# Side-chain replacements in a minibinder for a DUF3088 domain-containing protein

The target, a DUF3088 domain-containing protein from Pseudomonadota, had this sequence: MNTPKHPILYLLTTNFSDPEAGPGVYYCPYCIRIEGLLSAFHILRETLKIEYVDFAKPRGTLPDLTGEQNQSCPQLVFPDGDDEISAQWSVSGVGKVRAINNTRHIEAYISNRYGLPLRHP

The starting minibinder, 88 residues long, had this sequence: GLFESEEERAYMKRILREALEELHRIINEMMQRVDEATKGDPELKKRGESFFDKIHNKMNRAADALEDRGDLEEAARLVEEIRRALGV

Computed backbone of the complex, before any changes:
């Protein structure tokens, strides 16, 4: 535990069911915005651990890190605590875990941490 | 409409942005408290999970209305719905 692990980016699979939304299959529009960044800036796949999870809870290992009530996706999880940039947006998870669970904050983190273009206003 | 002048729109946009930031903090504090309070009660835990899913959806929609569309009326309505749901 001497070297911080890569942040873990949790994304919903792009083809999920949600009975409350009605029949058919769906994609998460917020996760898709982050997928767009992964597609445009391939460095992100080299520096983030990407975990695809199903819509139904529990969403993979996410609740073990952030608590059962905080399983929204997209979510960027810092298992070993904040870096110098993430602290401005992150919230507490389990133990020392920090997480960014707001899509616009994830976008801002990515642009700042990796020197990528900013989200156009 | 409800926000006619450019000055009124700028002011209200700032107020709504601050409200969303405050709600974000409150929601995350509540999630931790509910997580603790629902240990050993699977039915109540599932109700919390569903509740916070709906809250996060409204937060996302409010942010998009505010920042992407400039729809201050929709953003204000969603902020008020979130406040009412949280009791704040």
């Amino acid at each position: 535990m001497n070297t911080p692990k890569h942040p873990i980016l949790y994304l919903l699979t792009t083809n999920f069911s949600d009975p409350e939304a009605g029949p058919g299959v769906y994609y998460c529009p917020y996760c898709i915005r982050i997928e767009g960044l992964l597609s445009a800036f391939h460095i992100l796949r080299e520096t983030l651990k990407i975990e695809y999870v199903d819509f139904a809870k529990p969403r993979g290992t996410l609740p073990d890190l952030t608590g059962e009530q905080n399983q929204s996706c997209p979510q960027l999880v810092f298992p070993d605590g904040d870096d110098e940039i993430s602290a401005q947006w992150s919230v507490s998870g389990v133990g020392k875990v920090r997480a960014i669970n707001n899509t616009r904050h994830i976008e801002a983190y990515i642009s700042n941490r990796y020197g990528l273009p900013l989200r156009h206003p | 409409g409800l926000f006619e002048s450019e000055e009124e729109r700028a002011y209200m946009k700032r107020i709504l942005r601050e409200a969303l930031e405050e709600l974000h903090r409150i929601i995350n504090e509540m999630m931790q408290r509910v997580d603790e309070a629902t240990k050993g009660d699977p039915e109540l835990k599932k109700r919390g999970e569903s509740f916070f899913d709906k809250i996060h959806n409204k937060m996302n929609r409010a942010a998009d209305a505010l920042e992407d569309r400039g729809d201050l009326e929709e953003a204000a309505r969603l902020v008020e719905e979130i406040r009412r749901a949280l009791g704040v």

The binder met the target through its first two helices. The site included loop residues K57, G67 to S72, N101 and R119, strand residues V91 and S92, and helical residues Y30, R33 and R104. All structures and outcomes described here were model predictions, not experimental findings. Each design was made from, and compared with, the best one so far, called the parent sequence.

## M31A

Binder M31, in helix 1, lay against target Q69 and N70. Its replacement with alanine was flagged as a predicted gain in affinity. A31 touched only Q69, but binder D35 gained a hydrogen bond to the Q69 backbone and binder D53 a salt bridge to target R59. The smaller side chain may have let the helices settle against this loop. M31A was carried forward.

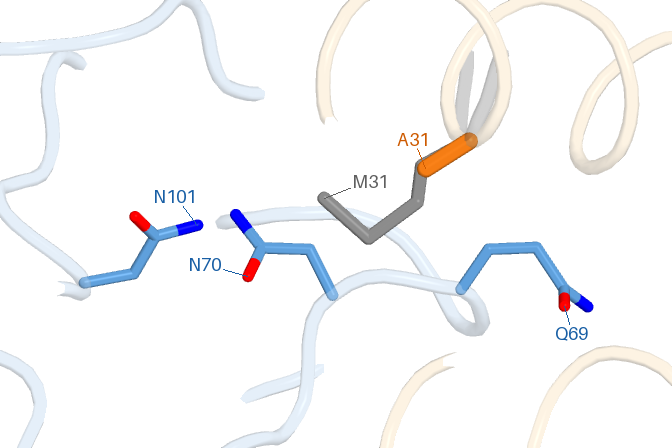
M31A near target Q69, N70 and N101, with the old side chain gray, the new one orange and target residues blue. Throughout, dashed lines are the polar contacts of just the one model drawn; the description keeps to bonds found in a majority of the models.

## H56Y

Binder H56, in helix 2, rested on target S72. With tyrosine there, the modelled interface was worse than that of the parent sequence. Y56 also reached target N70 and N101, but binder D35 lost its hydrogen bond to Q69. The larger ring may have disturbed the fit along the loop, and it was not kept.

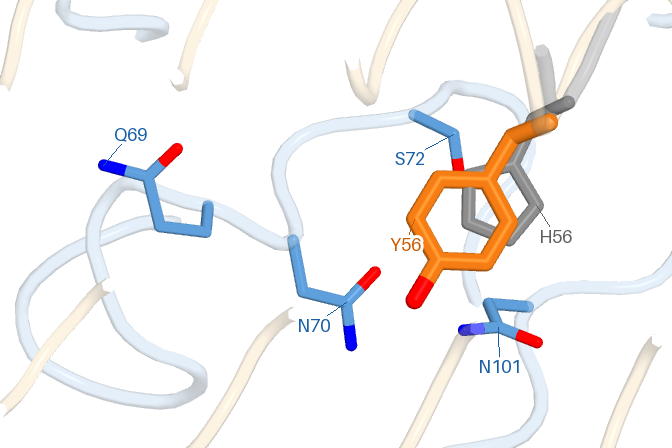
H56Y beside target N70, S72 and N101.

## D53R + D64F

Both aspartates of binder helix 2 formed salt bridges, D53 with target K57 and R59, and D64 with target R33 and R104. By the model's reckoning, this variant was a far weaker binder, and it was discarded. It could not be placed reliably on the target. Arginine would have faced like charges and phenylalanine could not pair with the arginines, but this design did not separate their effects.

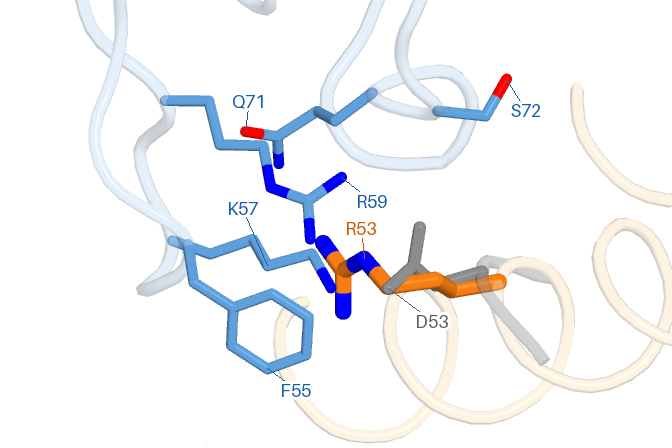
D53R near target K57 and R59, with the variant laid onto the earlier design's pose.

## E49F

Binder E49, in helix 2, touched target K57 and E68, close to the latter's negative charge. Phenylalanine was predicted to help binding. F49 lay against K57, E68 and Q69 and kept the backbone hydrogen bond to Q69. Relieved repulsion and broader packing probably outweighed the loss of the D35 and D53 contacts gained with M31A. E49F entered the parent sequence.

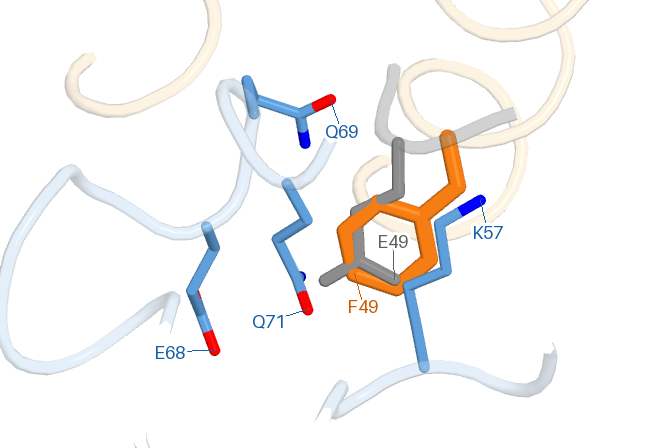
E49F among target K57, E68 and Q69.

## D64L

Binder D64 hydrogen-bonded to target Y30 besides bridging R33 and R104. Incorporating leucine was expected to reduce affinity greatly, and no dependable binding arrangement emerged. Leucine is similar to aspartate in size, so the missing carboxylate was the likely cause. D64 was retained.

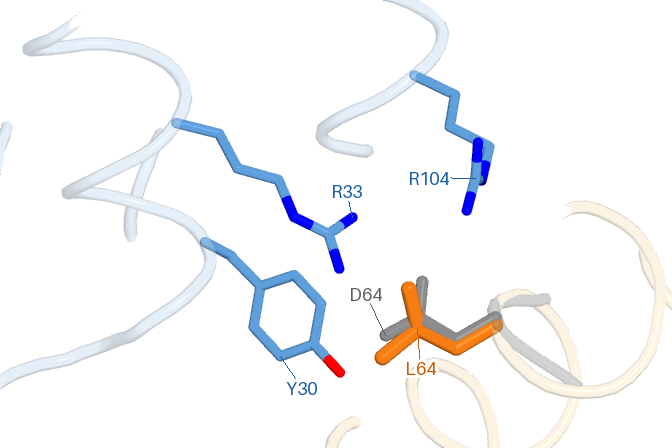
D64L near target Y30, R33 and R104, with the variant laid onto the earlier design's pose.

## D68N

Binder D68, one helical turn further on, formed salt bridges with target R104 and R119. The asparagine variant showed reduced predicted binding and was set aside. N68 still hydrogen-bonded to both arginines, but binder D64 lost its bridge to R104. Although polar contacts appeared elsewhere, a neutral amide apparently could not substitute for the charge.

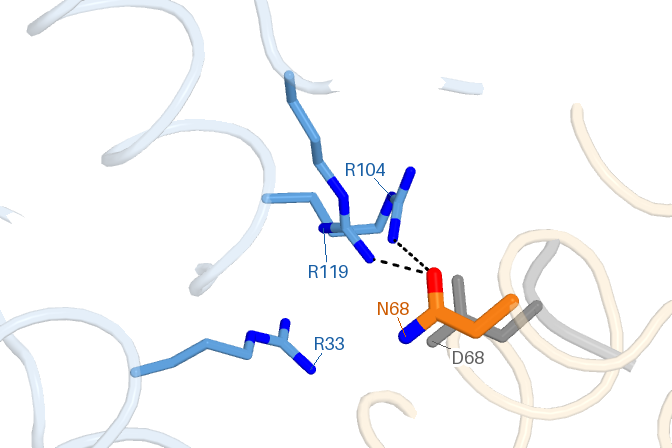
D68N beside target R33, R104 and R119.

## F49W + H56K

Binder F49 lay against target K57, E68 and Q69, and binder H56 against target S72. The double replacement registered as a predicted gain in affinity. W49 still packed against K57 and E68 and added hydrogen bonds to E68, including its backbone. K56 hydrogen-bonded to S72 and the backbone of target N101, while binder H24 loosened its contacts with N101 and N102. Both new side chains offered donors to nearby oxygens, a plausible benefit, though neither was tested alone. Both were carried forward.

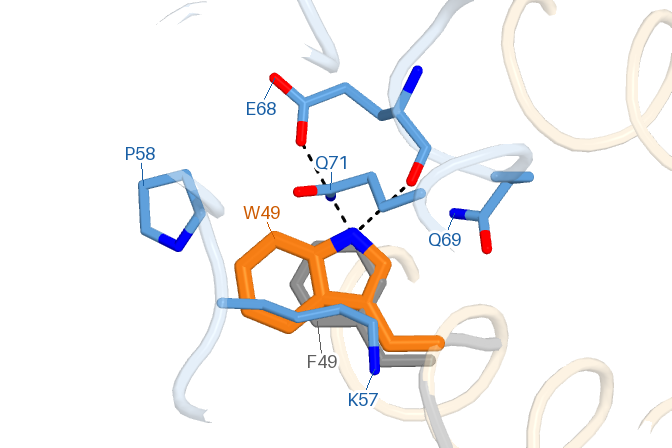
F49W near target K57, P58, E68 and Q69.

## A63Q

Binder A63, in helix 2, only grazed target R104. With glutamine, the modelled interface was about as good as that of the parent sequence, which was retained. Q63 lay against R104 and hydrogen-bonded to target N102. However, binder K56 switched from target N101 to N70 and binder D64 lost its packing against target Y30, so gains and losses may have cancelled.

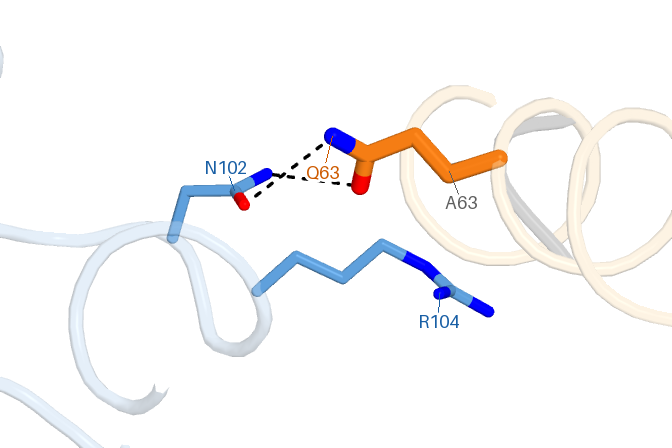
A63Q beside target N102 and R104.

## R69Y

Binder R69, in helix 2, had no lasting contact with the target. The model judged the tyrosine variant about as good a binder as the parent sequence. Y69 also stayed clear of the target, which probably explained the indifference, and it was not adopted.

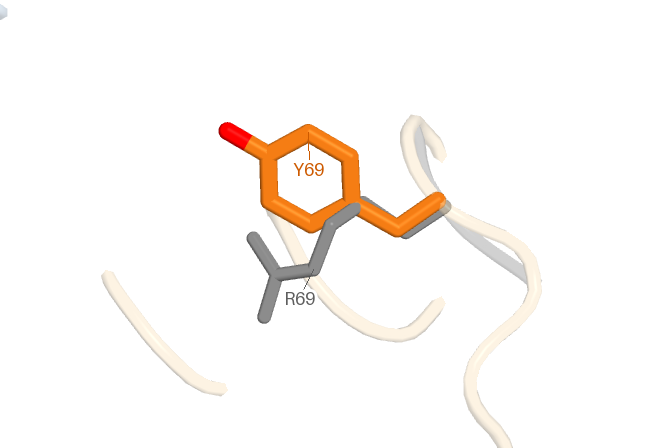
R69Y, with no target residue close enough to draw.

## V79A + I82M

Binder V79 and I82 lay in helix 3, off the interface. Replacing both was predicted to be roughly neutral for binding, and the pair was not kept. Neither new residue engaged the target. The K56 and D64 contacts shifted as they had with A63Q, suggesting that these particular contacts varied readily.

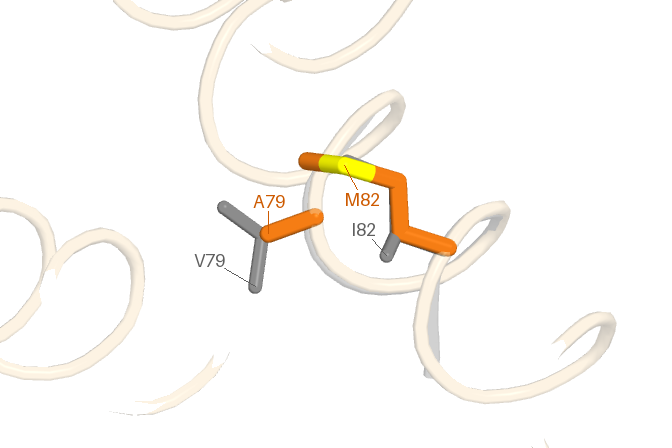
V79A + I82M, with no target residue within drawing range.

## V34T

Binder V34, in helix 1, rested on target Q69. Introducing threonine was not expected to alter affinity appreciably. T34 preserved the contact, probably because it shares valine's branched shape, and its hydroxyl found no target partner. Valine was retained.

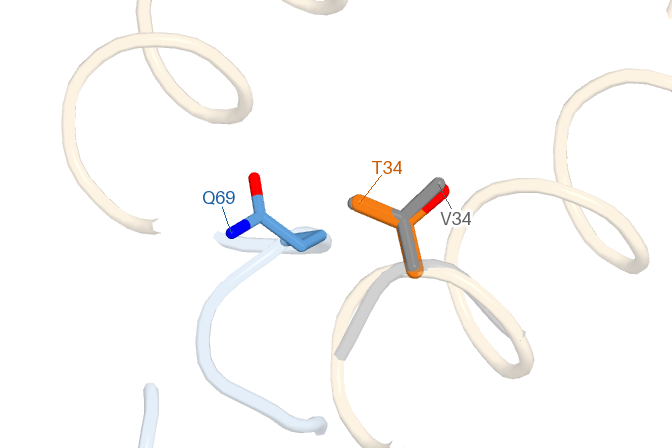
V34T against target Q69.

## D35F + K56E

Binder D35, in helix 1, lay along target G67 to Q69 and hydrogen-bonded to the E68 backbone, while binder K56 bonded to target S72 and N101. The variant showed greatly reduced predicted binding and was discarded. F35 touched only Q69, E56 held no stable contact, and binder V34, K45 and W49 each lost a contact with the loop, despite a few new polar contacts. The ring may have fitted poorly, and glutamate could not donate lysine's hydrogen bonds, but their separate contributions remained unknown.

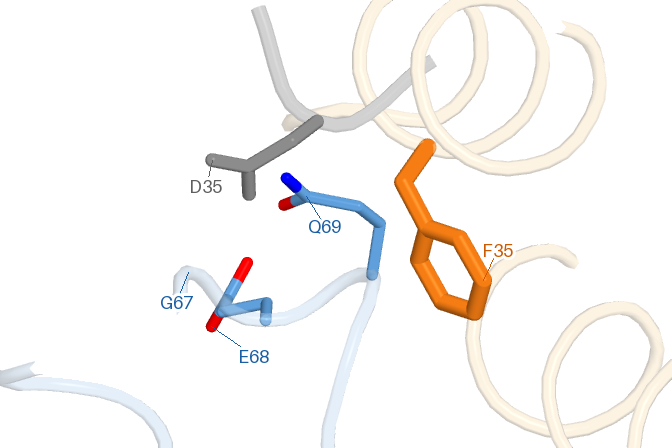
D35F beside target G67, E68 and Q69.

## S5N

Binder S5 sat in a loop near the N-terminus, without persistent target contact. Asparagine was flagged as making little difference to predicted affinity. N5 likewise remained outside the interface, consistent with that result, and was not adopted.

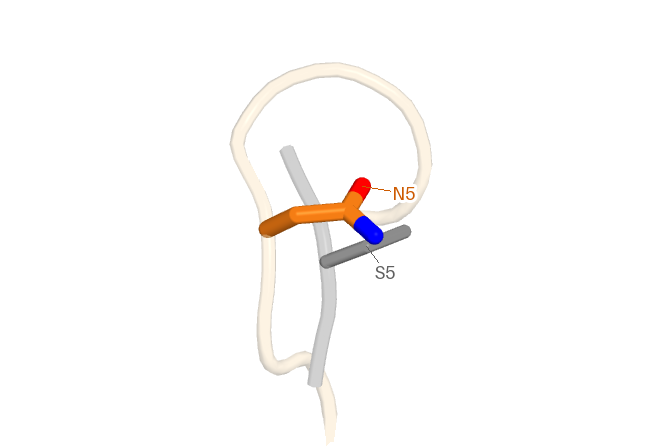
S5N, with no target residue near enough to show.

## Q32K

Binder Q32, in helix 1, by then only brushed target S92. The modelled interface with lysine roughly equalled that of the parent sequence. K32 made the same marginal contact, and its charge apparently found no partner. Glutamine stayed.

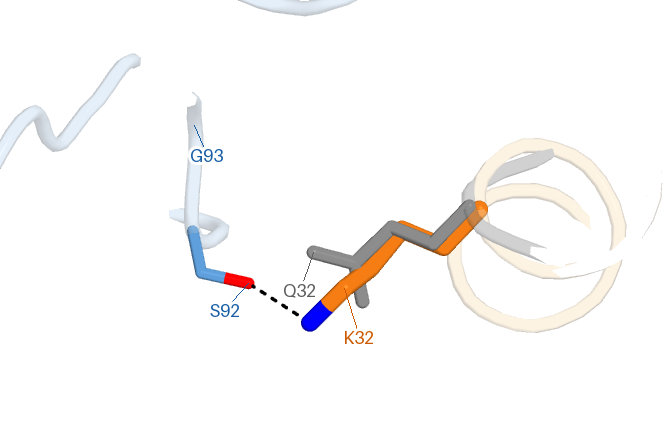
Q32K near target S92 and G93.

## H24D

Binder H24, in helix 1, lightly touched target W89, V91, N101, N102 and H105. In the model's estimate, the aspartate variant bound about as well as the parent sequence, which stood. D24 skimmed only N102 and H105, and binder K56 lost its bond to target S72. These contacts apparently contributed little individually.

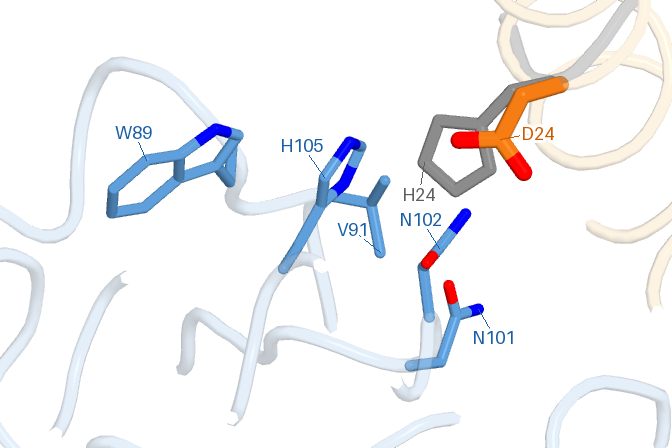
H24D near target W89, V91, N101, N102 and H105.

## R77A

Binder R77, in helix 3, did not engage the target. Its replacement with alanine was essentially neutral for predicted binding. A77 made no steady contact either, so there was probably nothing to gain or lose at the interface. The replacement was not kept.

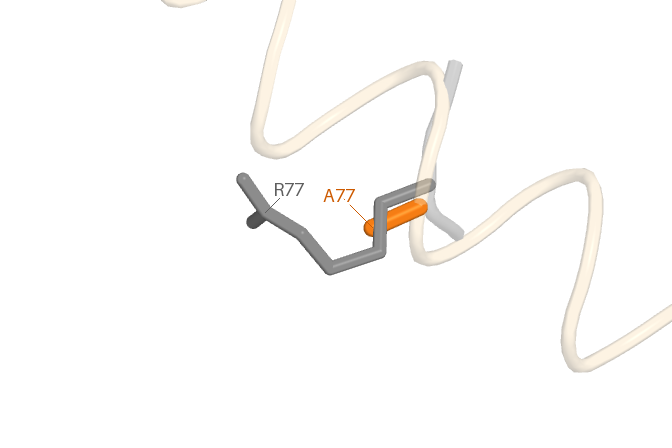
R77A, with no target residue close enough to appear.

## The final design and the target's preferences

The best design carried M31A + E49W + H56K relative to the start. It was predicted to bind far better than the starting design, with a confidently modelled interface.

Its sequence was: GLFESEEERAYMKRILREALEELHRIINEMAQRVDEATKGDPELKKRGWSFFDKIKNKMNRAADALEDRGDLEEAARLVEEIRRALGV

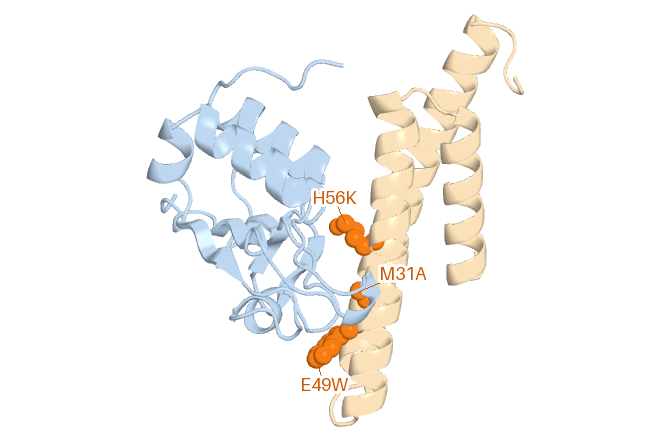
The whole final complex, with the target pale blue, the binder pale orange and side chains that differ from the start as orange spheres.

The predictions favored acidic binder residues opposite the target's arginines: D64 facing R33, R104 and Y30, and D68 facing R104 and R119. Leucine at 64 was very costly, and even a neutral amide at 68 was unfavorable. Binder D53 paired with target K57, although its importance was never isolated.

Along the target's G67 to S72 loop, the predictions favored a small residue at binder position 31 and an aromatic one at 49, where tryptophan together with the flexible donor K56 did best. Binder V34, D35, K45 and F52 completed this contact, with threonine tolerated at 34, while binder N28 met target V91 and N101. The predictions argued against glutamate at 49, tyrosine at 56, and the combinations D35F + K56E and D53R + D64F. Replacements at the rim or away from the interface offered no clear predicted benefit.